Nanobody variants against a RatA family toxin

The target was a type II toxin-antitoxin system RatA family toxin: MDISRTALVPFSPDQMYRLVEDVNAYPEFLSWCTGATVLEQGETTQLASLDIAAAGIRKQFTTRNTLTPGRRLDMHLVDGPFRKLNGAWLFEALGDAGCKVTLTMSFETMGLFGGAFGRGFAHVADRLVADFTRRAEAVYR

The starting nanobody, numbered sequentially along its chain, was: QLQLVESGGGLVQAGGSMRLSCAASRNANLVLMGWHRQAPGKQRELVAKILDDFPVYADSVKGRFTISRDNTKNTVYLQMNSLKVEDTAVYYCAAYDGGAEKQYWGQGTQVTVSS

Predicted starting complex, target first:
């Protein structure tokens, strides 16, 4: 399953990056996210665990994120209900006042409920750029 | 090639109102439009910007200024109310053309607020 979504926002790359990097805040505004934990936080790496609900199925997964502040955040699966999961957030400047936000994600689910959960997760992932755009509008107004 | 033309500046008393307009010289895919200002001896600063229907304001003008946009004419407006002497500056229109991937600036219009 491959997902690619792009949006243009009137906020800087740094502003949008900071929202994505702040994993602990995800349960505040993402309805599919029931919990979030930053297990390790460095300057260029982050280990984060998310509790998610998709298609009525609750699962937890952990990613190791590579951080390029204000430019990109890469996600690599450490543990979870996926045979594989990789993703990237990219933040590109629009002049000196805006940002082009791109999410790409590739994943395959596994296990007994993998089909239903996979379709639900694809729906959640497909809406992520819009969810973060709404968060930015609330936070940076 | 693309030109942004500001109009509406001038002299106004403190507490008064003024409306600035900025129009593009031709049709373009202008994704983000806005206003910046530069007071004598200061750096140029953002006043307001707008993408689609979503405006963003500098803290110093929130509640007093309103940015709006007519996409059919590639025109952006700045309604300035409750003007203060501190609002005195040259106001510049800015726009980002998504097709050309380039930012453009107007020549500026003077706004002078007298006490």
């Amino acid at each position: 399953m491959d997902i690619s979504r792009t949006a243009l926002v009137p906020f800087s790359p740094d502003q949008m990056y900071r929202l994505v990097e702040d994993v602990n805040a995800y349960p505040e505004f993402l309805s599919w996210c029931t919990g979030a934990t930053v297990l390790e936080q460095g300057e260029t790496t982050q280990l984060a665990s998310l509790d998610i609900a998709a298609a009525g199925i609750r699962k937890q997964f952990t990613t190791r994120n590579t951080l390029t502040p204000g430019r990109r955040l890469d996600m690599h699966l450490v543990d979870g209900p996926f045979r594989k999961l990789n993703g990237a957030w990219l933040f590109e400047a629009l002049g000196d006042a805006g940002c082009k936000v791109t999410l790409t994600m590739s994943f395959e689910t596994m296990g007994l409920f993998g089909g239903a959960f996979g379709r639900g997760f694809a729906h959640v992932a497909d809406r992520l750029v819009a969810d973060f755009t709404r968060r930015a509008e609330a936070v940076y107004r | 090639q693309l030109q942004l033309v500001e109009s509406g500046g001038g002299l106004v008393q403190a507490g008064g109102s003024m409306r600035l307009s900025c129009a593009a010289s031709r049709n373009a895919n202008l994704v983000l439009m806005g206003w910046h200002r530069q007071a004598p001896g200061k750096q140029r600063e953002l006043v307001a910007k707008i993408l689609d229907d979503f405006p963003v304001y500098a803290d110093s003008v929130k509640g007093r200024f309103t940015i709006s946009r007519d996409n059919t004419k590639n025109t952006v407006y700045l309604q300035m109310n409750s003007l203060k002497v501190e609002d005195t500056a040259v106001y510049y229109c800015a726009a980002y053309d998504g097709g050309a991937e380039k930012q453009y600036w107007g020549q500026g219009t003077q706004v002078t607020v007298s006490s």

All structures and binding outcomes here were computed, and none was measured experimentally.

1. The p.Lys49Leu/p.Leu51Lys candidate's affinity was estimated to be far below that of the starting design. In CDR2, Lys49 had hydrogen-bonded to the backbone of target Pro10 and Ala97, while Leu51 had rested against target Leu8, Val9 and Pro10. No reliable pose emerged, plausibly because the swap removed a hydrogen-bond donor and put a charge against a nonpolar patch.

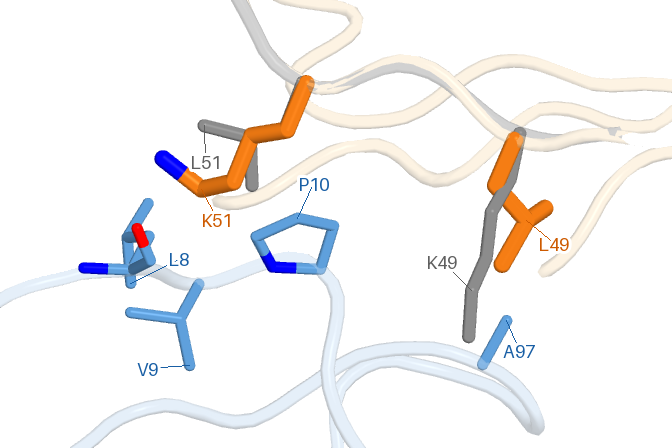
The p.Lys49Leu/p.Leu51Lys edits are laid onto the earlier pose, old side chains gray and new ones orange, with target Leu8, Val9, Pro10 and Ala97 in blue. The close-ups each come from a single predicted structure, whose polar contacts are dashed; a bond that most other predictions lack is treated as absent in the text.

2. As a variant of the starting design, p.Phe54Ile/p.Gly98Leu was predicted to be a stronger binder, and it became the running best. Ile54 in CDR2 kept the former ring's contacts with target Pro10, Glu137 and Arg141 but lost Phe11. In CDR3, Leu98 grazed target Leu8 and Leu94, where glycine had made no lasting contact. Either edit could have supplied the gain.

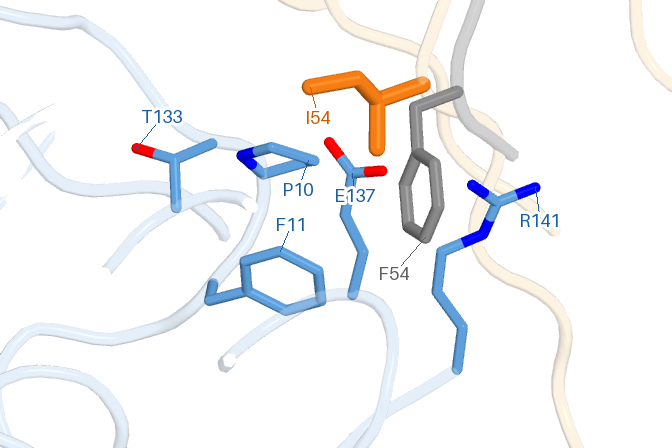
The p.Phe54Ile edit is shown beside target Pro10, Phe11, Glu137 and Arg141.

3. With p.Val31Met/p.Leu32Ile, predicted binding worsened. In CDR1, Met31 lost valine's contact with target Leu8, and Ile32 kept target Ala97 but lost Pro10. Binder Tyr96 and Leu98 gained some packing, but Ile54 parted from target Arg141 and Gln103 lost its hydrogen bonds to target Asp96, suggesting a shift across the interface.

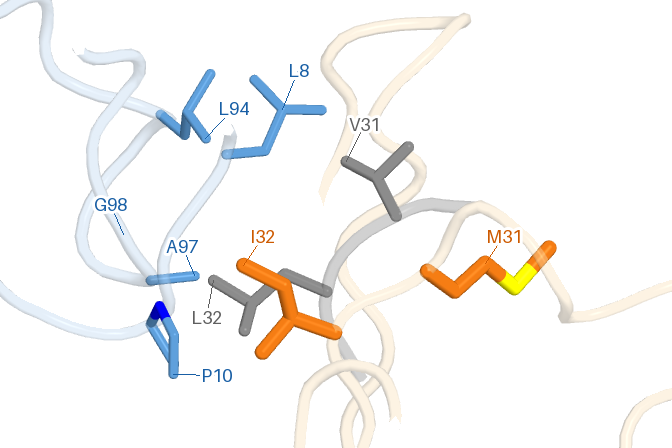
The p.Val31Met/p.Leu32Ile edits are shown with target Leu8, Pro10 and Ala97.

4. Per the model, p.Val56Ser/p.Gln103Gly probably impaired recognition severely. Val56 in CDR2 had covered target Pro10 and Phe11, and Gln103 in CDR3 had touched target Gly95 and hydrogen-bonded to Asp96. The candidate could not be placed with confidence; losing either the nonpolar cover or the amide might have been responsible.

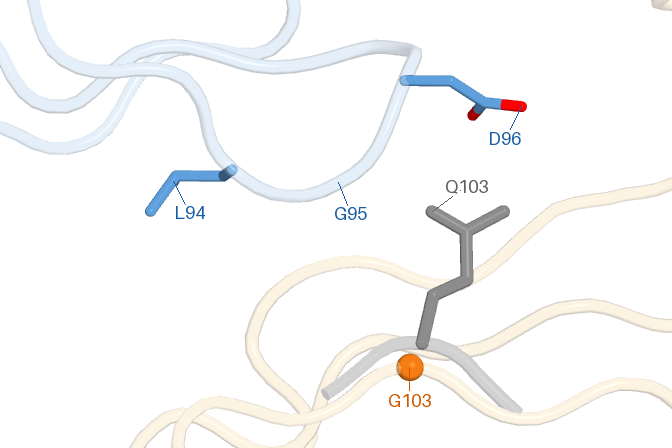
The p.Gln103Gly edit is laid onto the earlier pose near target Leu94, Gly95 and Asp96.

5. The estimated affinity of p.Ile54Val/p.Leu98Phe was much lower than that of the running best. Ile54 had met target Pro10, Glu137 and Arg141, and Leu98 had brushed target Leu8 and Leu94. Valine may have been too short or phenylalanine too bulky, but there was no trustworthy pose to judge from.

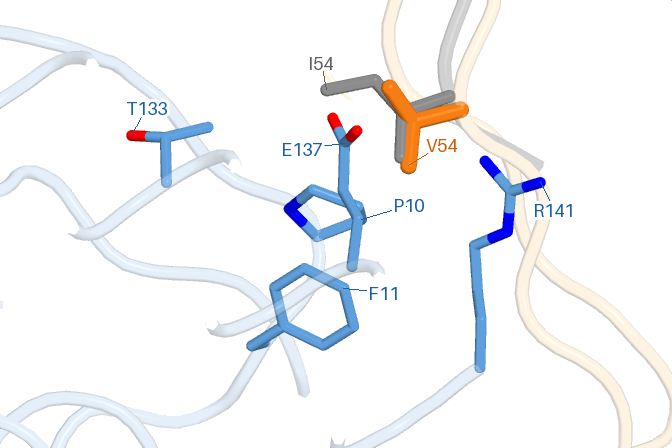
The p.Ile54Val edit appears with target Pro10, Phe11, Glu137 and Arg141.

6. The p.Leu32Glu/p.Ile54Asn candidate was modelled as a far weaker binder than the running best. Both original side chains had leaned on target Pro10, and their replacements gave no dependable structure. A carboxylate and an amide were probably poor partners for a proline ring, which cannot repay the cost of stripping their water.

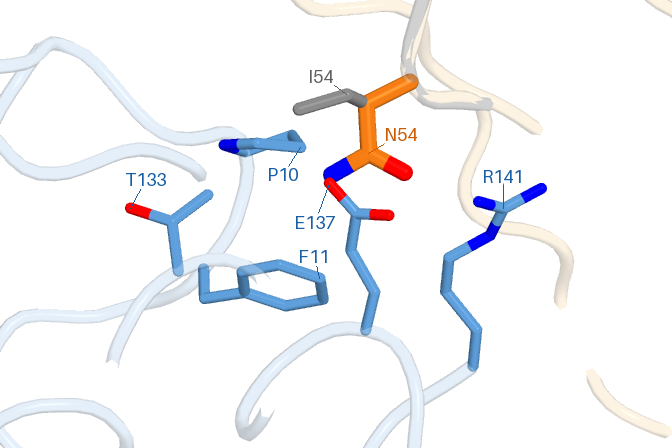
The p.Ile54Asn edit is laid onto the earlier pose beside target Pro10, Phe11, Glu137 and Arg141.

7. For p.Leu51Phe/p.Ile54Lys, computed binding fell sharply. Phe51 retained target Leu8 and Pro10 but lost Val9, while Lys54 traded isoleucine's packing for a salt bridge with target Glu137. Binder Leu32 moved from target Ala97 to target Leu94 and Gly98, and binder Val31 and Val56 lost target Leu8 and Phe11, respectively. The ion pair apparently could not offset the disturbed packing.

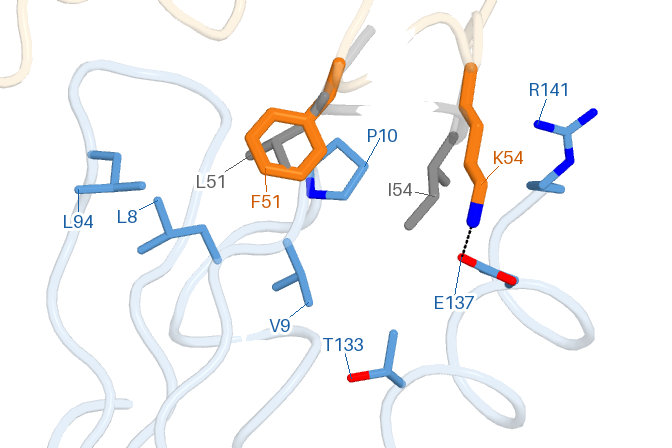
The p.Leu51Phe/p.Ile54Lys edits are shown with target Leu8, Val9, Pro10 and Glu137.

8. The model indicated that p.Val31Phe/p.Tyr96Met probably weakened recognition greatly. Val31 had sat against target Leu8, and Tyr96 in CDR3 had lain over target Leu94 and Gly95. The new pose was uncertain, so crowding at position 31 and loss of the flat ring at 96 remained only possible explanations.

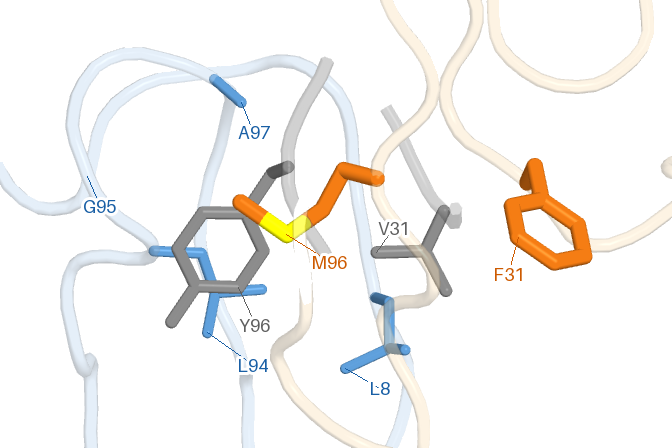
The p.Val31Phe/p.Tyr96Met edits appear beside target Leu8, Leu94, Gly95 and Ala97.

9. Affinity for p.Tyr96Ser/p.Leu98Tyr was estimated to be far below that of the running best. No convincing complex was obtained. Serine was presumably too small to replace tyrosine over target Leu94 and Gly95, and a ring may have fitted poorly where Leu98 had only grazed the target. Aromatics at binder position 98 had now fared badly twice, though never as lone edits.

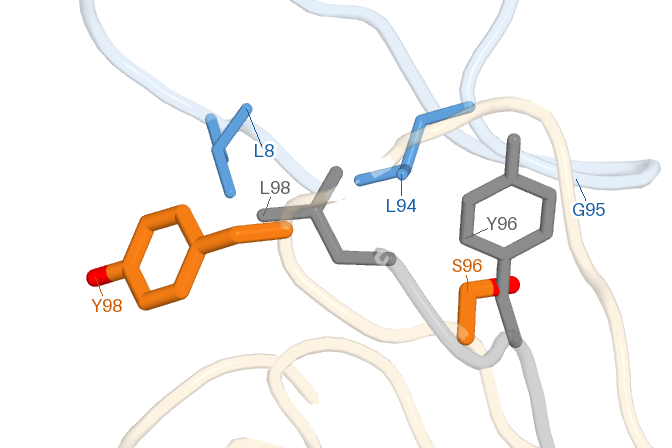
The p.Tyr96Ser/p.Leu98Tyr edits are shown with target Leu8, Leu94 and Gly95.

10. As a variant of the running best, p.Ile54Leu/p.Leu98Ile was predicted to bind more strongly, and both edits were carried forward. Leu54 added target Phe11 to the contacts with Pro10, Glu137 and Arg141. Ile98 settled against target Leu8, replacing leucine's glancing contacts. Both edits exchanged isomers, so shape probably mattered more than hydrophobicity.

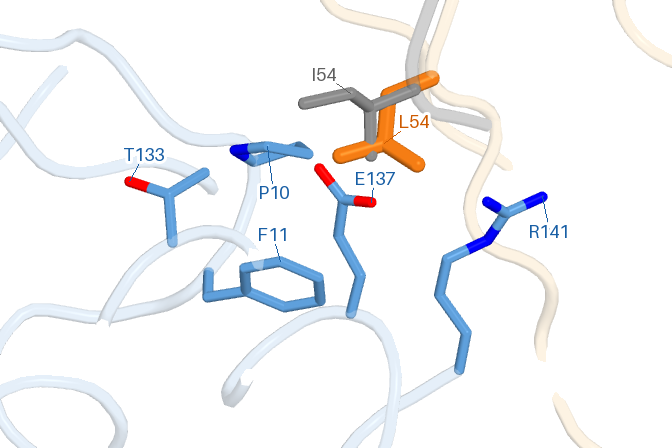
The p.Ile54Leu edit appears beside target Pro10, Phe11, Glu137 and Arg141.

11. With p.Leu51Val/p.Leu54Thr, modelled binding became much worse. Val51 still reached target Leu8, Val9 and Pro10, while Thr54 lost target Phe11 and gained a hydrogen bond to Glu137. Binder Leu32 exchanged target Pro10 for Leu94. As in candidate 7, a new polar contact seemed insufficient compensation for poorer nonpolar packing.

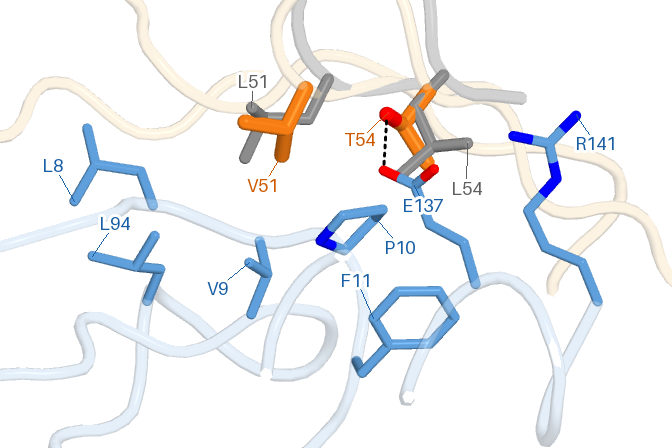
The p.Leu51Val/p.Leu54Thr edits are shown with target Leu8, Val9, Pro10, Phe11 and Glu137.

12. Per the model, p.Ala28Ser/p.Pro55Thr probably left recognition intact, and the running best was retained. Neither alanine nor serine at CDR1 position 28 engaged the target persistently. Thr55 in CDR2 kept proline's hydrogen bond to target Arg141, which used the binder's backbone and so perhaps tolerated the edit.

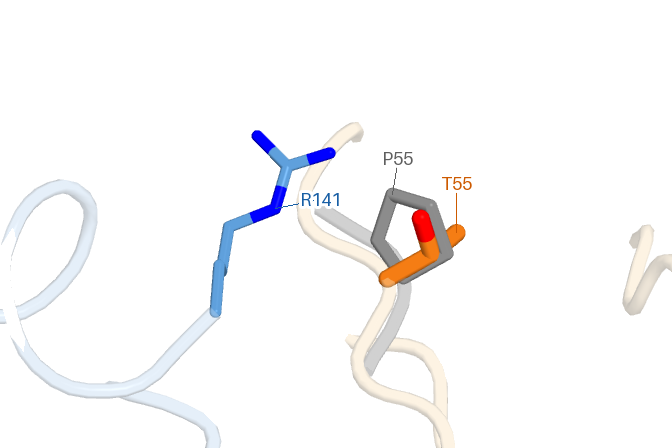
The p.Pro55Thr edit is shown next to target Arg141.

13. The p.Leu32Met/p.Pro55Glu candidate's affinity was estimated to be much lower than that of the running best. Met32 kept target Pro10 but touched target Gly98 instead of Ala97. Despite its complementary charge, Glu55 only skimmed target Arg141, and the backbone hydrogen bond disappeared. Either change could have contributed.

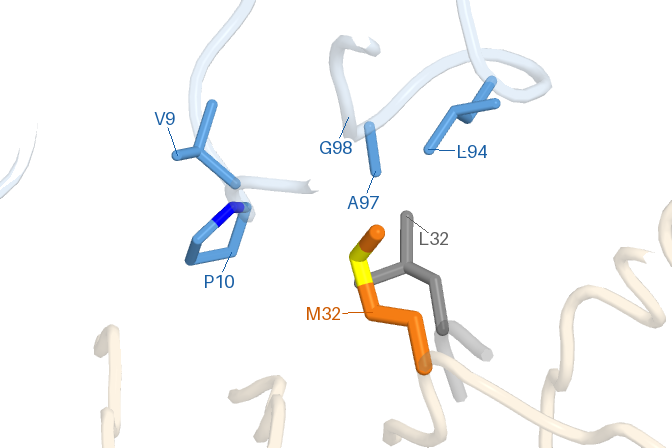
The p.Leu32Met edit appears with target Pro10, Ala97 and Gly98.

14. The p.Leu54Ile/p.Pro55Thr candidate was predicted to be a stronger binder and became the running best. Ile54 held target Pro10, Phe11 and Glu137 but gave up Arg141, to which binder Thr55 preserved the backbone hydrogen bond. These contacts did not explain the gain, and neither edit had been tested alone.

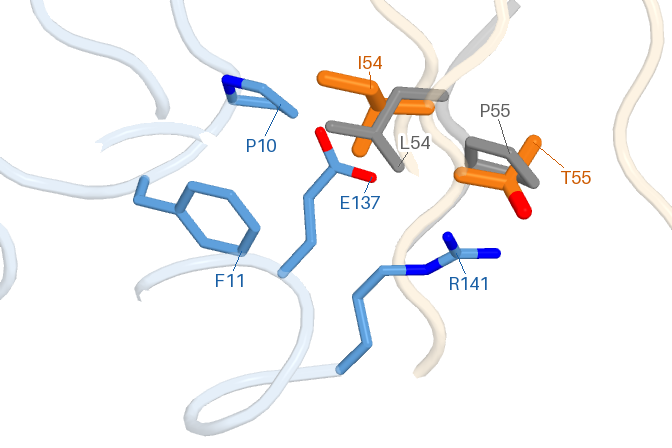
The p.Leu54Ile/p.Pro55Thr edits are shown with target Pro10, Phe11, Glu137 and Arg141.

15. For p.Lys49Tyr/p.Thr55Glu, predicted binding worsened. Tyr49 lay against target Ala97 but lacked lysine's hydrogen bonds to the backbone of target Pro10 and Ala97. This time Glu55 kept the backbone bond to target Arg141, so the contacts suggested, without proving, that the loss arose at position 49.

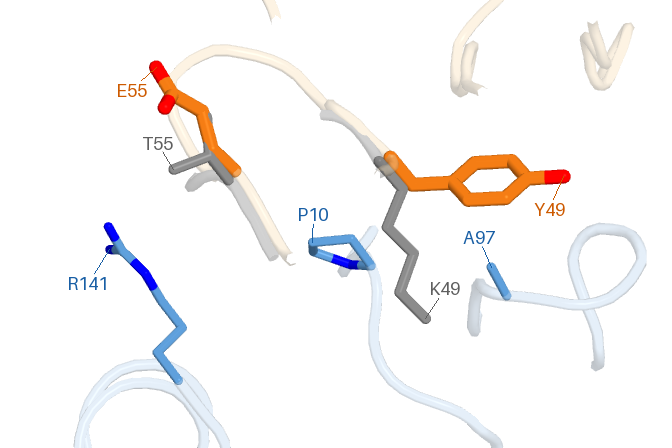
The p.Lys49Tyr/p.Thr55Glu edits appear beside target Pro10, Ala97 and Arg141.

Candidate 14 ranked highest overall, carrying p.Phe54Ile/p.Pro55Thr/p.Gly98Ile relative to the start, and was predicted to bind far better than that design. Its sequence was: QLQLVESGGGLVQAGGSMRLSCAASRNANLVLMGWHRQAPGKQRELVAKILDDITVYADSVKGRFTISRDNTKNTVYLQMNSLKVEDTAVYYCAAYDIGAEKQYWGQGTQVTVSS

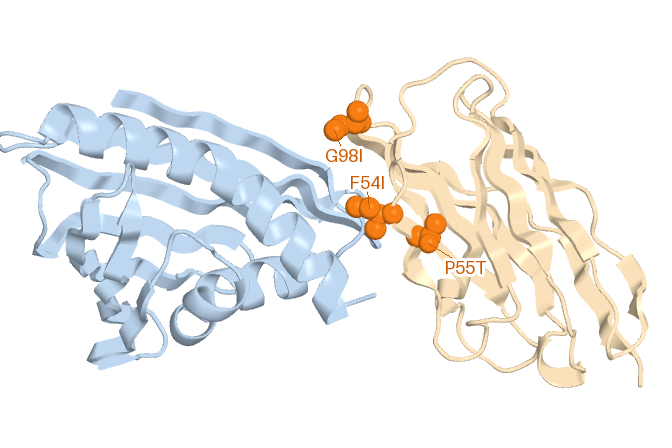
The final complex is shown with the target pale blue, the binder pale orange and side chains that differ from the start as orange spheres.

The predictions favored aliphatic cover over the target's Leu8 to Phe11 stretch: binder Val31 and Ile98 against target Leu8, and binder Leu32, Leu51, Ile54 and Val56 around target Pro10, with leucine also serving at position 54. They favored keeping the binder's Tyr96 ring over target Leu94 and Gly95. The preferred hydrogen bonds joined Lys49 to the backbone of target Pro10 and Ala97, Gln103 to target Asp96, and the Thr55 backbone to target Arg141.

Because edits came in pairs, individual preferences remained inferences. Within that limit, the predictions argued against polar or charged side chains at binder positions 32, 51, 54 and 56, even ones that bonded to target Glu137. They also disfavored larger residues at 31, aromatics at 51 or 98, glutamate at 55, and replacement of Leu32, Lys49, Tyr96 or Gln103.